Client: Which surface of the target does this nanobody cover? The target is the RNase NYN domain of human ZC3H12B, a probable ribonuclease.

The target sequence is LRPVVIDGSNVAMSHGNKEEFSCRGIQLAVDWFLDKGHKDITVFVPAWRKEQSRPDAPITDQDILRKLEKEKILVFTPSRRVQGRRVVCYDDRFIVKLAFDSDGIIVSNDNYRDLQVEKPEWKKFIEERLLMYSFVNDKFMPPDDPLGRHGPSLEN

The starting nanobody is QVQLQESGGGLVQPGSSLRLSCAASGFDFDDYRMHWVRQAPGKGPEWVSSISWGSKYINYATSVKGRFSISRDNPSKTLYLQMNSLRPEDSAVYYCAATSIYSPVYDRLDFDYRGQGTQVTVSS

Here is the predicted structure of the unmutated complex.
Amino acid sequence: LRPVVIDGSNVAMSHGNKEEFSCRGIQLAVDWFLDKGHKDITVFVPAWRKEQSRPDAPITDQDILRKLEKEKILVFTPSRRVQGRRVVCYDDRFIVKLAFDSDGIIVSNDNYRDLQVEKPEWKKFIEERLLMYSFVNDKFMPPDDPLGRHGPSLEN
Amino acid sequence: QVQLQESGGGLVQPGSSLRLSCAASGFDFDDYRMHWVRQAPGKGPEWVSSISWGSKYINYATSVKGRFSISRDNPSKTLYLQMNSLRPEDSAVYYCAATSIYSPVYDRLDFDYRGQGTQVTVSS
Repeated sequence: LRPVVIDGSNVAMSHGNKEEFSCRGIQLAVDWFLDKGHKDITVFVPAWRKEQSRPDAPITDQDILRKLEKEKILVFTPSRRVQGRRVVCYDDRFIVKLAFDSDGIIVSNDNYRDLQVEKPEWKKFIEERLLMYSFVNDKFMPPDDPLGRHGPSLEN
Repeated sequence: QVQLQESGGGLVQPGSSLRLSCAASGFDFDDYRMHWVRQAPGKGPEWVSSISWGSKYINYATSVKGRFSISRDNPSKTLYLQMNSLRPEDSAVYYCAATSIYSPVYDRLDFDYRGQGTQVTVSS
């Protein structure tokens, strides 16, 4: 089975309907891959998501992040303050780089267009290894196509 | 090119209503929280209201709560501010602003994008 690299922000915001960062969505995605027998699962989440929930940045079930970090599944990514006040998160780069270097798959509904333009060697990789998904309530639903016609094959 | 273009300002009497609009382009509107900010002459900027993509989370400054109503129309990529019971102290340039749902918000006035503003003047 290929290594699985999960875009934690994309999955959490998708489960939260782009209204909130729903950490339960991350747990549901991880559990889906664990139930399929995957052993090499890495979730990236920006470190600032450890901060207390705010009305303009709501987060739910936040304790899940620390739980998954202790299980060695989730890795917090650093962020860099740019122009004095704004924080730029680098989690997209960590996601794509790890998946590329490990011959893995990327779980996200983001196609990482900026990174495809910046690094042409990543363009083909993203096009072939991006696993998109849907949530129906609490059901994580990646494509079920064993031939990989609508997404990457999970098997090597 | 990102653009936020406000409109609907003007000169009105106290107690009047105005509806501001902000047309957005050049970015994925669905990935942004939207805000109204105002700035009166000789004063610093003041946050007025914010709205999430699906309008589940709406917040107002205490000074405008109950009088102002924020809304957004996602298909037309337009943000609105309905301002009722206007007072002279509401006189300001009103700015439309946007922050990414994926970016931290450490300062309520720290936006990814801000428009050029529309003038609202409330005077008898």

Consultant: It covers a patch of helices, loops and a strand, where acidic and basic side chains mix with a few nonpolar ones. All the structures and outcomes here are computed, and none is confirmed by experiment. Residues are numbered sequentially along each chain, without an antibody numbering scheme. Each variant is compared with the parent sequence, meaning the best design so far.

Client: Would the W53E variant bind the target more weakly than the parent sequence, or more strongly?

Consultant: Far more weakly, by prediction, so the mutation is dropped. Binder Trp53, in CDR2, only grazes target Asn17, Lys18 and Glu19. Glutamate puts a negative charge close to that Glu19, and the repulsion probably outweighs the hydrogen bonds gained elsewhere.

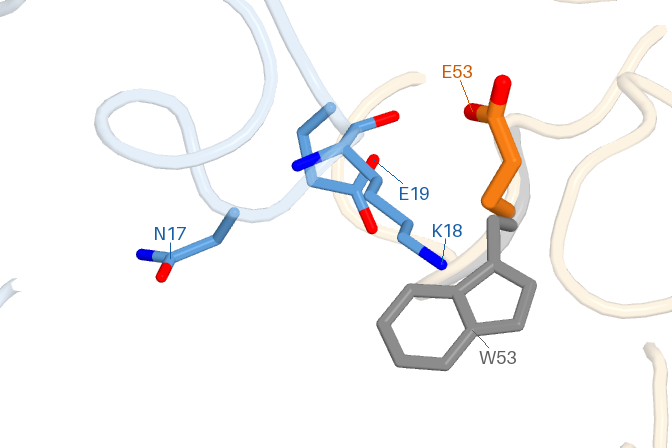
W53E is shown with the old side chain in gray, the new one in orange, and target Asn17, Lys18 and Glu19 in blue. Throughout, dashed lines are the polar contacts of just the one model drawn; the text goes by what most predictions agree on, which may be fewer bonds.

Client: Is the V105P variant predicted to be the better binder here?

Consultant: Yes, predicted better, and it becomes the parent sequence. In CDR3, binder Val105 rests against target Asp56 alone, whereas proline also reaches target Trp48, Arg54 and Ala57. Its compact ring seems to fit this spot, and its restricted backbone may steady the loop.

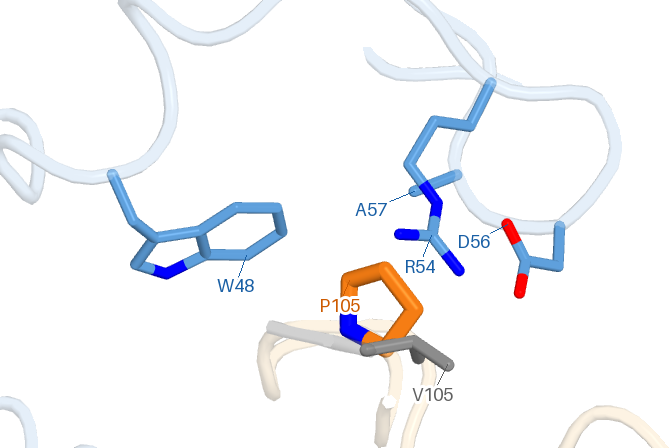
V105P is shown with target Trp48, Arg54, Asp56 and Ala57.

Client: Is S103Y likely to make the binder stickier toward the target?

Consultant: No, it is predicted to be slightly less sticky, so serine stays. Binder Ser103 in CDR3 just brushes target Trp48. Tyrosine lies against target Pro46, Trp48, Tyr90 and Asp91, and its backbone bonds to target Arg86. However, binder Ile101 loses its hydrogen bond to target Arg49 and binder Pro104 leaves Trp48, so fitting the ring in may cost its neighbors.

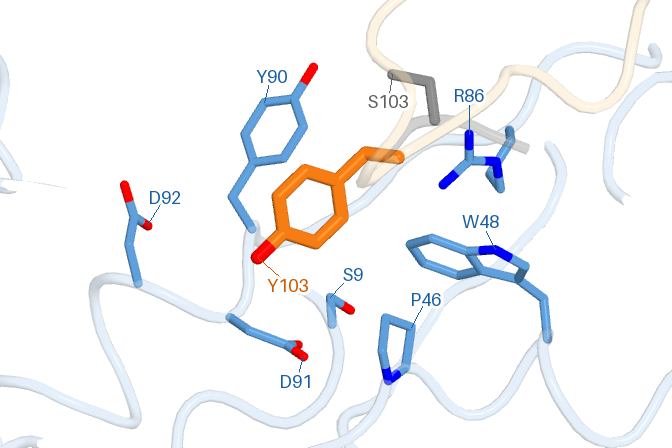
S103Y is shown with target Pro46, Trp48, Arg86, Tyr90 and Asp91.

Client: Would S55M with I101V make the binder better?

Consultant: Probably not; predicted binding looks unchanged, and neither is kept. Binder position 55 in CDR2 hardly meets target Glu19 with either side chain. In CDR3, the shorter Val101 keeps isoleucine's contact with target Met13 and its backbone bond to target Arg49, but no longer reaches target Lys18. That trimming appears tolerable in this pair.

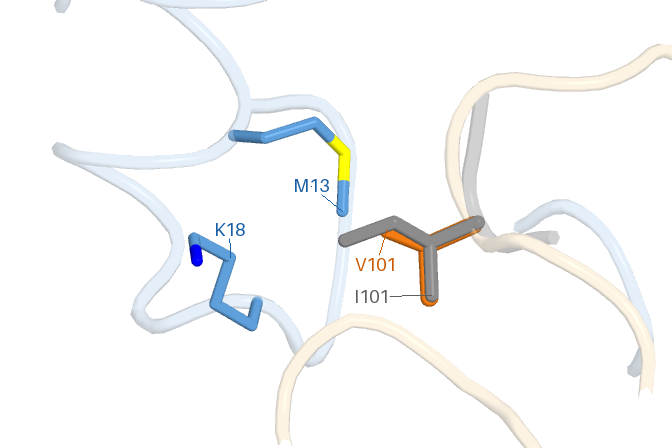
I101V is shown with target Met13 and Lys18.

Client: For binding to the target, is the P104I variant an upgrade or a downgrade?

Consultant: Neither; it is a predicted sideways move, and proline stays. Binder Pro104 in CDR3 sits against target Trp48 and Val87, while isoleucine sits against Trp48 and Arg86. Both offer the tryptophan a nonpolar surface, which may explain the tie. New salt bridges elsewhere, to target Arg81 and Arg85, bring no net gain.

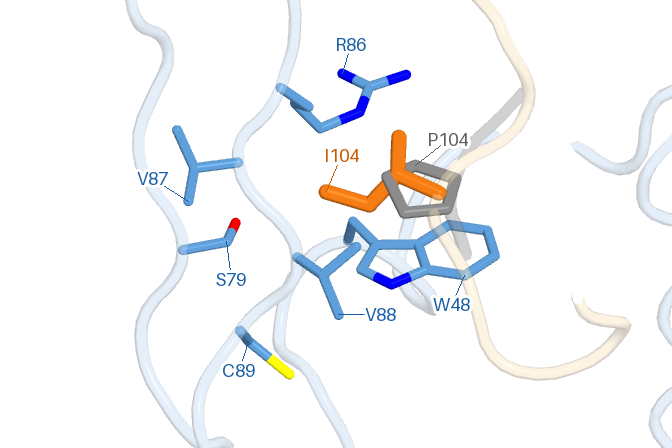
P104I is shown with target Trp48, Arg86 and Val87.

Client: Explain how I101E changes binding to the target.

Consultant: It is predicted to erode binding severely, so it is discarded. Binder Ile101 lies against target Met13 and Lys18, with a backbone bond to target Arg49. Glutamate keeps only the Lys18 contact and comes close to target Glu19. The likely problem is trading nonpolar packing for charge repulsion.

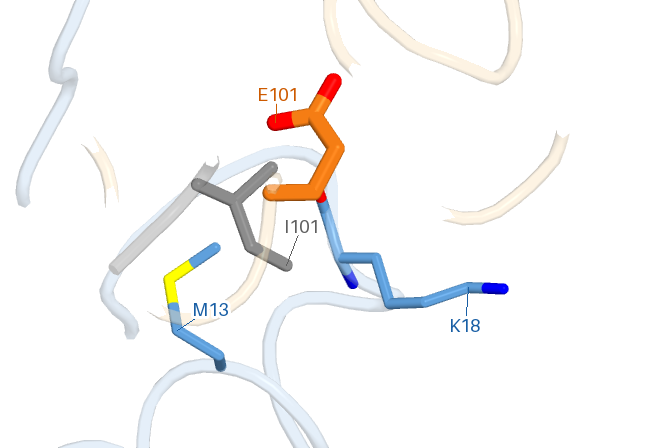
I101E is shown with target Met13 and Lys18.

Client: Would the R33N variant bind more weakly than the parent sequence, or more strongly?

Consultant: Probably neither; the predictions are roughly equal, and arginine stays. Binder Arg33 in CDR1 leans on target Asp56 and bonds to its backbone, while asparagine scarcely reaches it. Other hydrogen bonds go too, but new ones to target Asn17 and Lys18 may compensate.

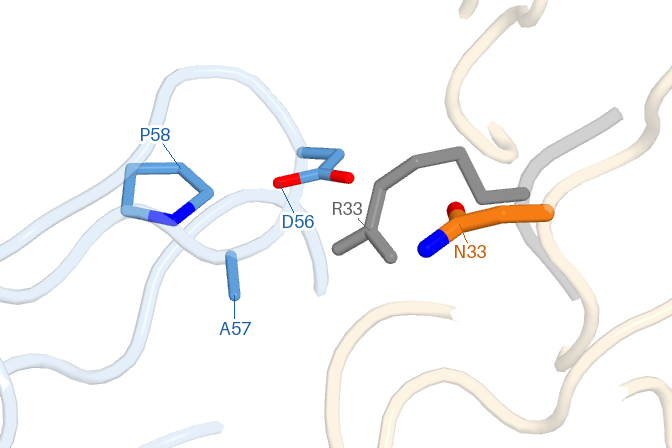
R33N is shown with target Asp56, Ala57 and Pro58.

Client: Is the variant with R33F and Y57I predicted to be the better binder?

Consultant: No, predicted far worse, and both are dropped. Binder Phe33 gives up arginine's hold on target Asp56. In CDR2, Tyr57 lies against target Glu19 and Pro58 and hydrogen-bonds to target Glu20, whereas isoleucine keeps only Pro58. Binder Lys56 also loses its bonds to both glutamates. A loosened grip on that acidic pair is a plausible cause, though neither mutation can be blamed alone.

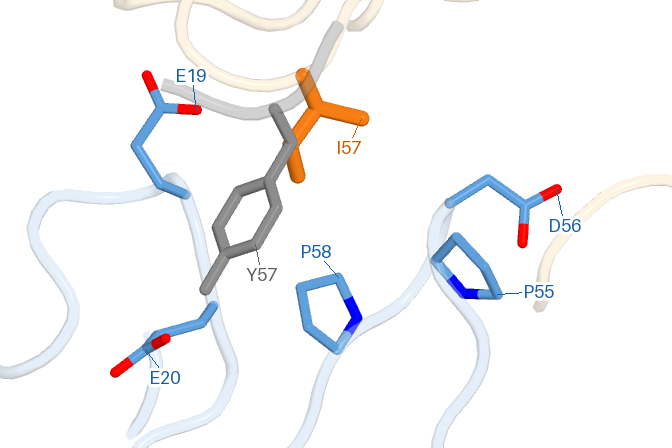
Y57I is shown with target Glu19, Glu20 and Pro58.

Client: Are S55K and P104I together likely to make the binder stickier?

Consultant: No, binding is expected to be unchanged, so the parent sequence stands. Binder Lys55, like serine, only skims target Glu19, forming no salt bridge despite its opposite charge. Binder Ile104 keeps target Trp48 and exchanges Val87 for Arg81 and Arg86. Since P104I alone is also neutral, the lysine seems to add little.

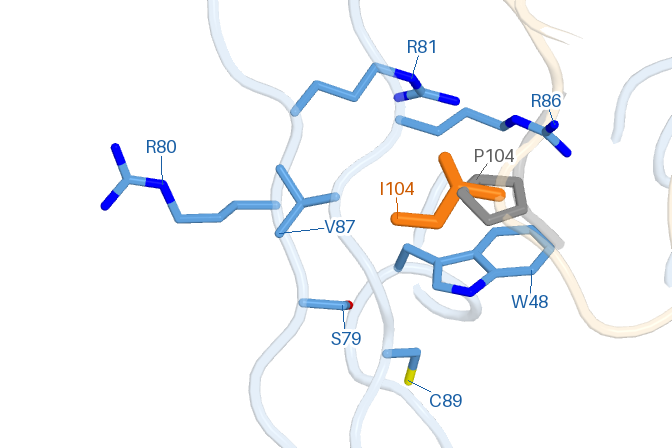
P104I is shown with target Trp48, Arg81, Arg86 and Val87.

Client: Would S103V make the binder better?

Consultant: Probably not; it looks unchanged in the prediction and is not kept. Where binder Ser103 only grazes target Trp48, valine presses on target Arg86 and bonds to it through the backbone. Binder Pro105 loses its contact with Trp48, however, so gains and losses may cancel.

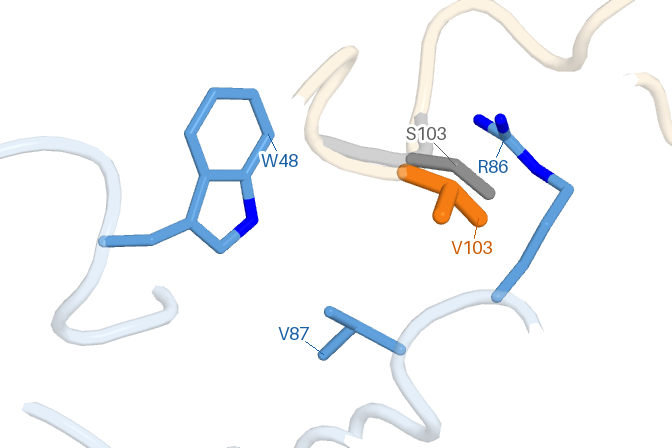
S103V is shown with target Trp48, Arg86 and Val87.

Client: Is the Y57R variant an upgrade or a downgrade for binding?

Consultant: A predicted downgrade, so tyrosine stays. Binder Arg57 keeps the contact with target Pro58 and replaces the hydrogen bond to target Glu20 with a salt bridge. But tyrosine's packing against target Glu19 goes, as do binder Lys56's backbone bond to it and binder Arg33's contacts with target Asp56. The aromatic ring's fit seems to matter more than a complementary charge.

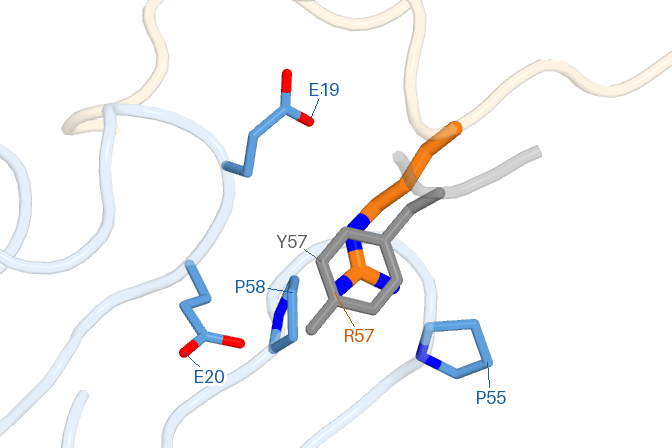
Y57R is shown with target Glu19, Glu20, Pro55 and Pro58.

Client: Briefly, how does G54R with D107G change binding?

Consultant: The pair is predicted to boost binding, and both enter the parent sequence. In CDR2, binder Arg54 keeps glycine's backbone bond to target Glu19 and adds packing against it. In CDR3, Asp107 only brushes the target's own Arg54, and glycine makes no lasting contact. Binder Asp30 also settles against target Lys18, and binder Trp53 gains a backbone bond to Glu19. A closer fit around that target loop may be the reason, but the credit cannot be divided between the mutations.

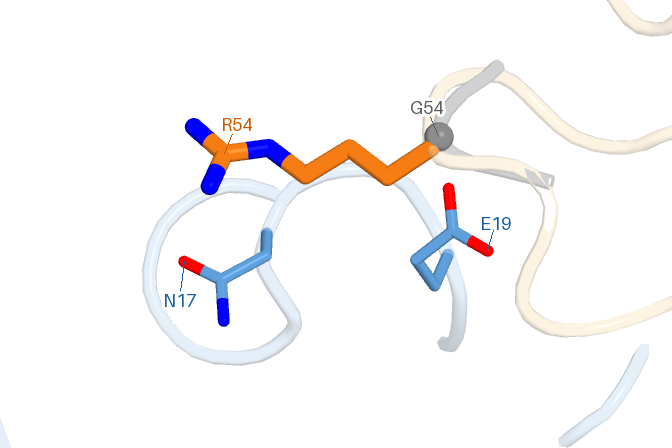
G54R is shown with target Asn17 and Glu19.

Client: Would the variant with W53N and P104W bind more weakly or more strongly?

Consultant: More weakly, the prediction says, so neither is kept. Binder Trp53 now rests on target Lys18 and bonds to target Glu19, while asparagine offers only a hydrogen bond to the Lys18 backbone. Binder Trp104 extends proline's contact with target Trp48 to Glu51, Arg81 and Arg86. Binder Asp30 and Ser52 also let go of Lys18 and Glu19, respectively. Losses at that loop may dominate, though neither mutation is isolated.

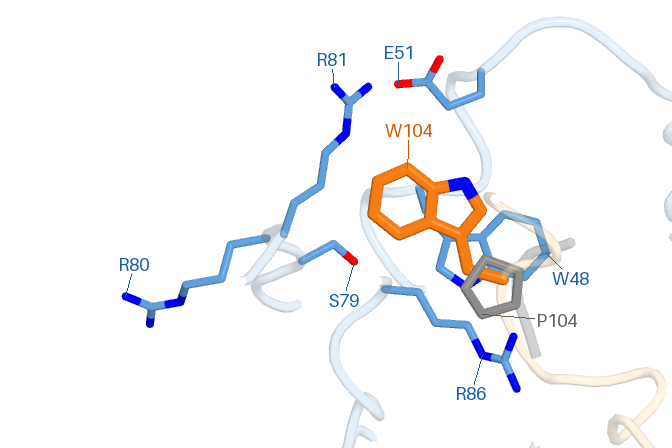
P104W is shown with target Trp48, Glu51, Arg81 and Arg86.

Client: Is the variant with P105V and R108E predicted to be the better binder?

Consultant: No, predicted worse, and the parent sequence stands. Binder Val105 trades proline's packing against target Trp48, Arg54, Asp56 and Ala57 for a backbone bond to that Arg54. Binder position 108, also in CDR3, has no stable target contact either way. Given the V105P result, losing proline is the likelier cause, though the charge reversal could contribute.

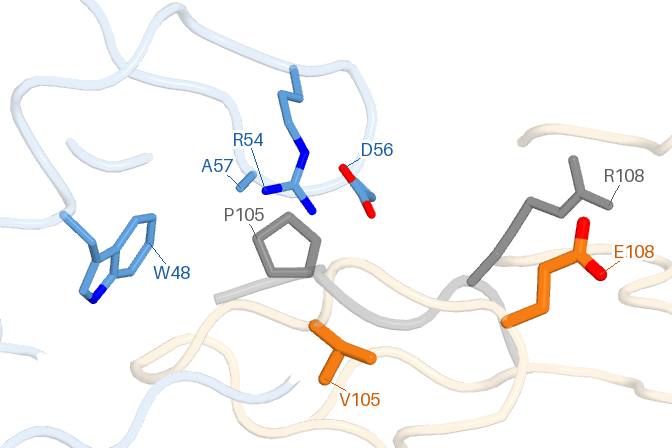
P105V and R108E are shown with target Trp48, Arg54, Asp56 and Ala57.

Client: Are S103I and Y106E likely to make the binder stickier?

Consultant: No, slightly less sticky by prediction, so both are dropped. In CDR3, Tyr106 lies against target Arg81 and Arg86, and glutamate forms salt bridges with both. Binder Ile103 meets target Val87, where serine only skims Trp48. Meanwhile binder Pro105 comes away from target Trp48, Arg54 and Ala57, which may cost more than the new contacts return.

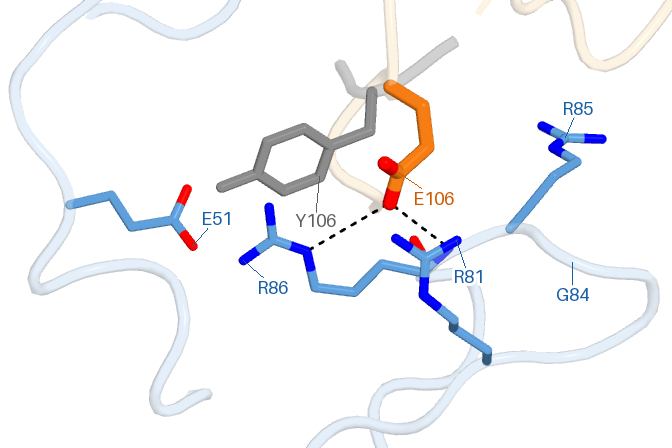
Y106E is shown with target Arg81, Arg85 and Arg86.

Client: Would R54H make the binder better?

Consultant: Probably not; computed binding looks unchanged, so histidine is not adopted. Binder His54 keeps arginine's packing and backbone bond with target Glu19 and adds a hydrogen bond and packing with target Asn17. Losses elsewhere, including binder Asp30's salt bridge to target Lys18, may offset that.

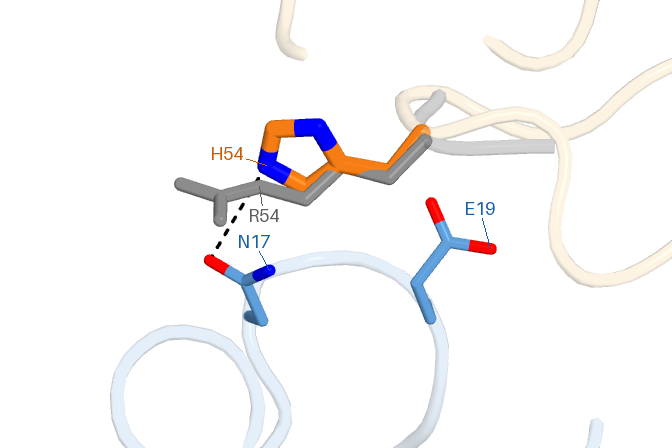
R54H is shown with target Asn17 and Glu19.

Client: For binding, is the R54L variant an upgrade or a downgrade?

Consultant: A predicted upgrade, and it becomes the parent sequence. Binder Leu54 lies against target Glu19 and bonds to it through the backbone, just as arginine does, so the contacts do not explain the gain. It does suggest that this position needs no positive charge, even beside a glutamate.

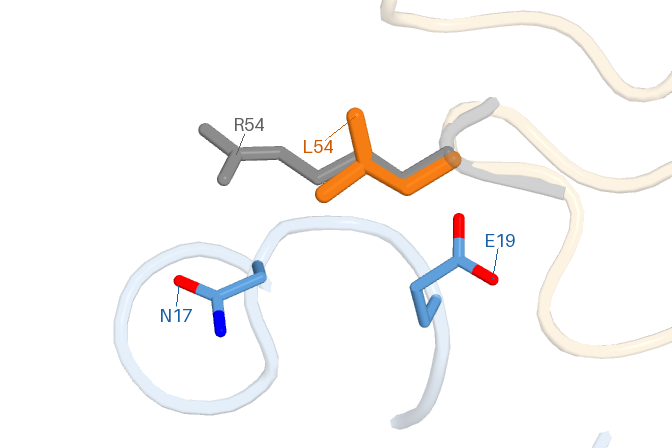
R54L is shown with target Asn17 and Glu19.

Client: How does L54R with S103G change binding?

Consultant: It is predicted to erode binding, so neither is kept. Binder Arg54 makes the same contacts with target Glu19 as leucine, and binder Gly103, like serine, hardly touches the target. Binder Pro105 loses its contact with target Asp56. Undoing R54L could account for the decline, which leaves glycine's share uncertain.

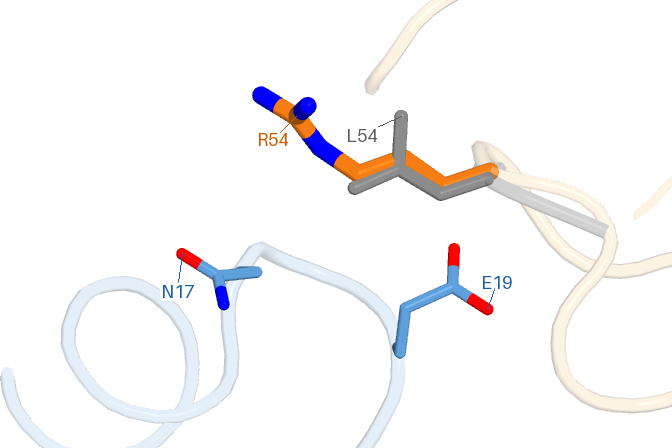
L54R is shown with target Asn17 and Glu19.

Client: Which design comes out best overall?

Consultant: The one carrying G54L, V105P and D107G relative to the start. It is predicted to bind far better than the starting nanobody, and its interface is modelled with confidence.

Its sequence is QVQLQESGGGLVQPGSSLRLSCAASGFDFDDYRMHWVRQAPGKGPEWVSSISWLSKYINYATSVKGRFSISRDNPSKTLYLQMNSLRPEDSAVYYCAATSIYSPPYGRLDFDYRGQGTQVTVSS

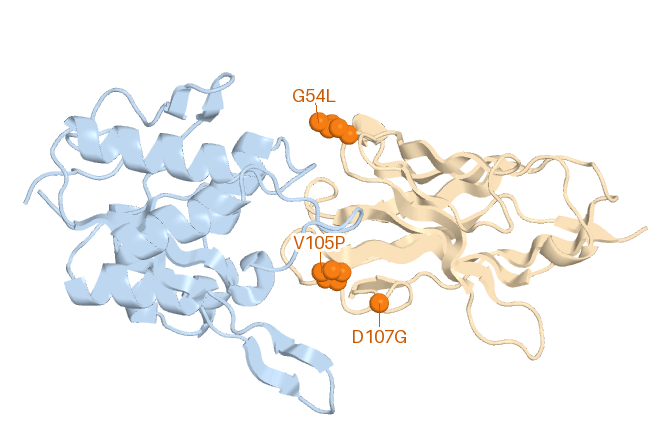
The whole final complex is shown with the target in pale blue, the binder in pale orange, and the side chains that differ from the start as orange spheres.

Client: So what does this target want from a binder?

Consultant: The predictions favor a close grip on the target loop carrying Lys18, Glu19 and Glu20. Acidic binder Asp30 and Asp31 pair with Lys18, and binder Trp53 lies against it. Binder Ser52 and the CDR2 backbone hydrogen-bond to Glu19, with leucine the best residue tried at binder position 54. Binder Lys56 and the aromatic Tyr57 hold Glu20.

In CDR3, they favor nonpolar packing: binder Ile101 and Tyr102 against target Met13, proline or isoleucine at 104 against target Trp48, and proline at 105 among target Trp48, Arg54, Asp56 and Ala57. Nothing tried improves on serine at binder positions 55 or 103, and binder Gly107 is carried along with no separate evidence of benefit.

They disfavor acidic side chains at binder positions 53 and 101, near target Glu19, as well as the replacements tried for binder Tyr57 and Pro105. Extra bulk or salt bridges along the target's arginine-rich stretch from Arg81 to Arg86 bring no predicted gain in these variants, and they often come with the loss of existing contacts.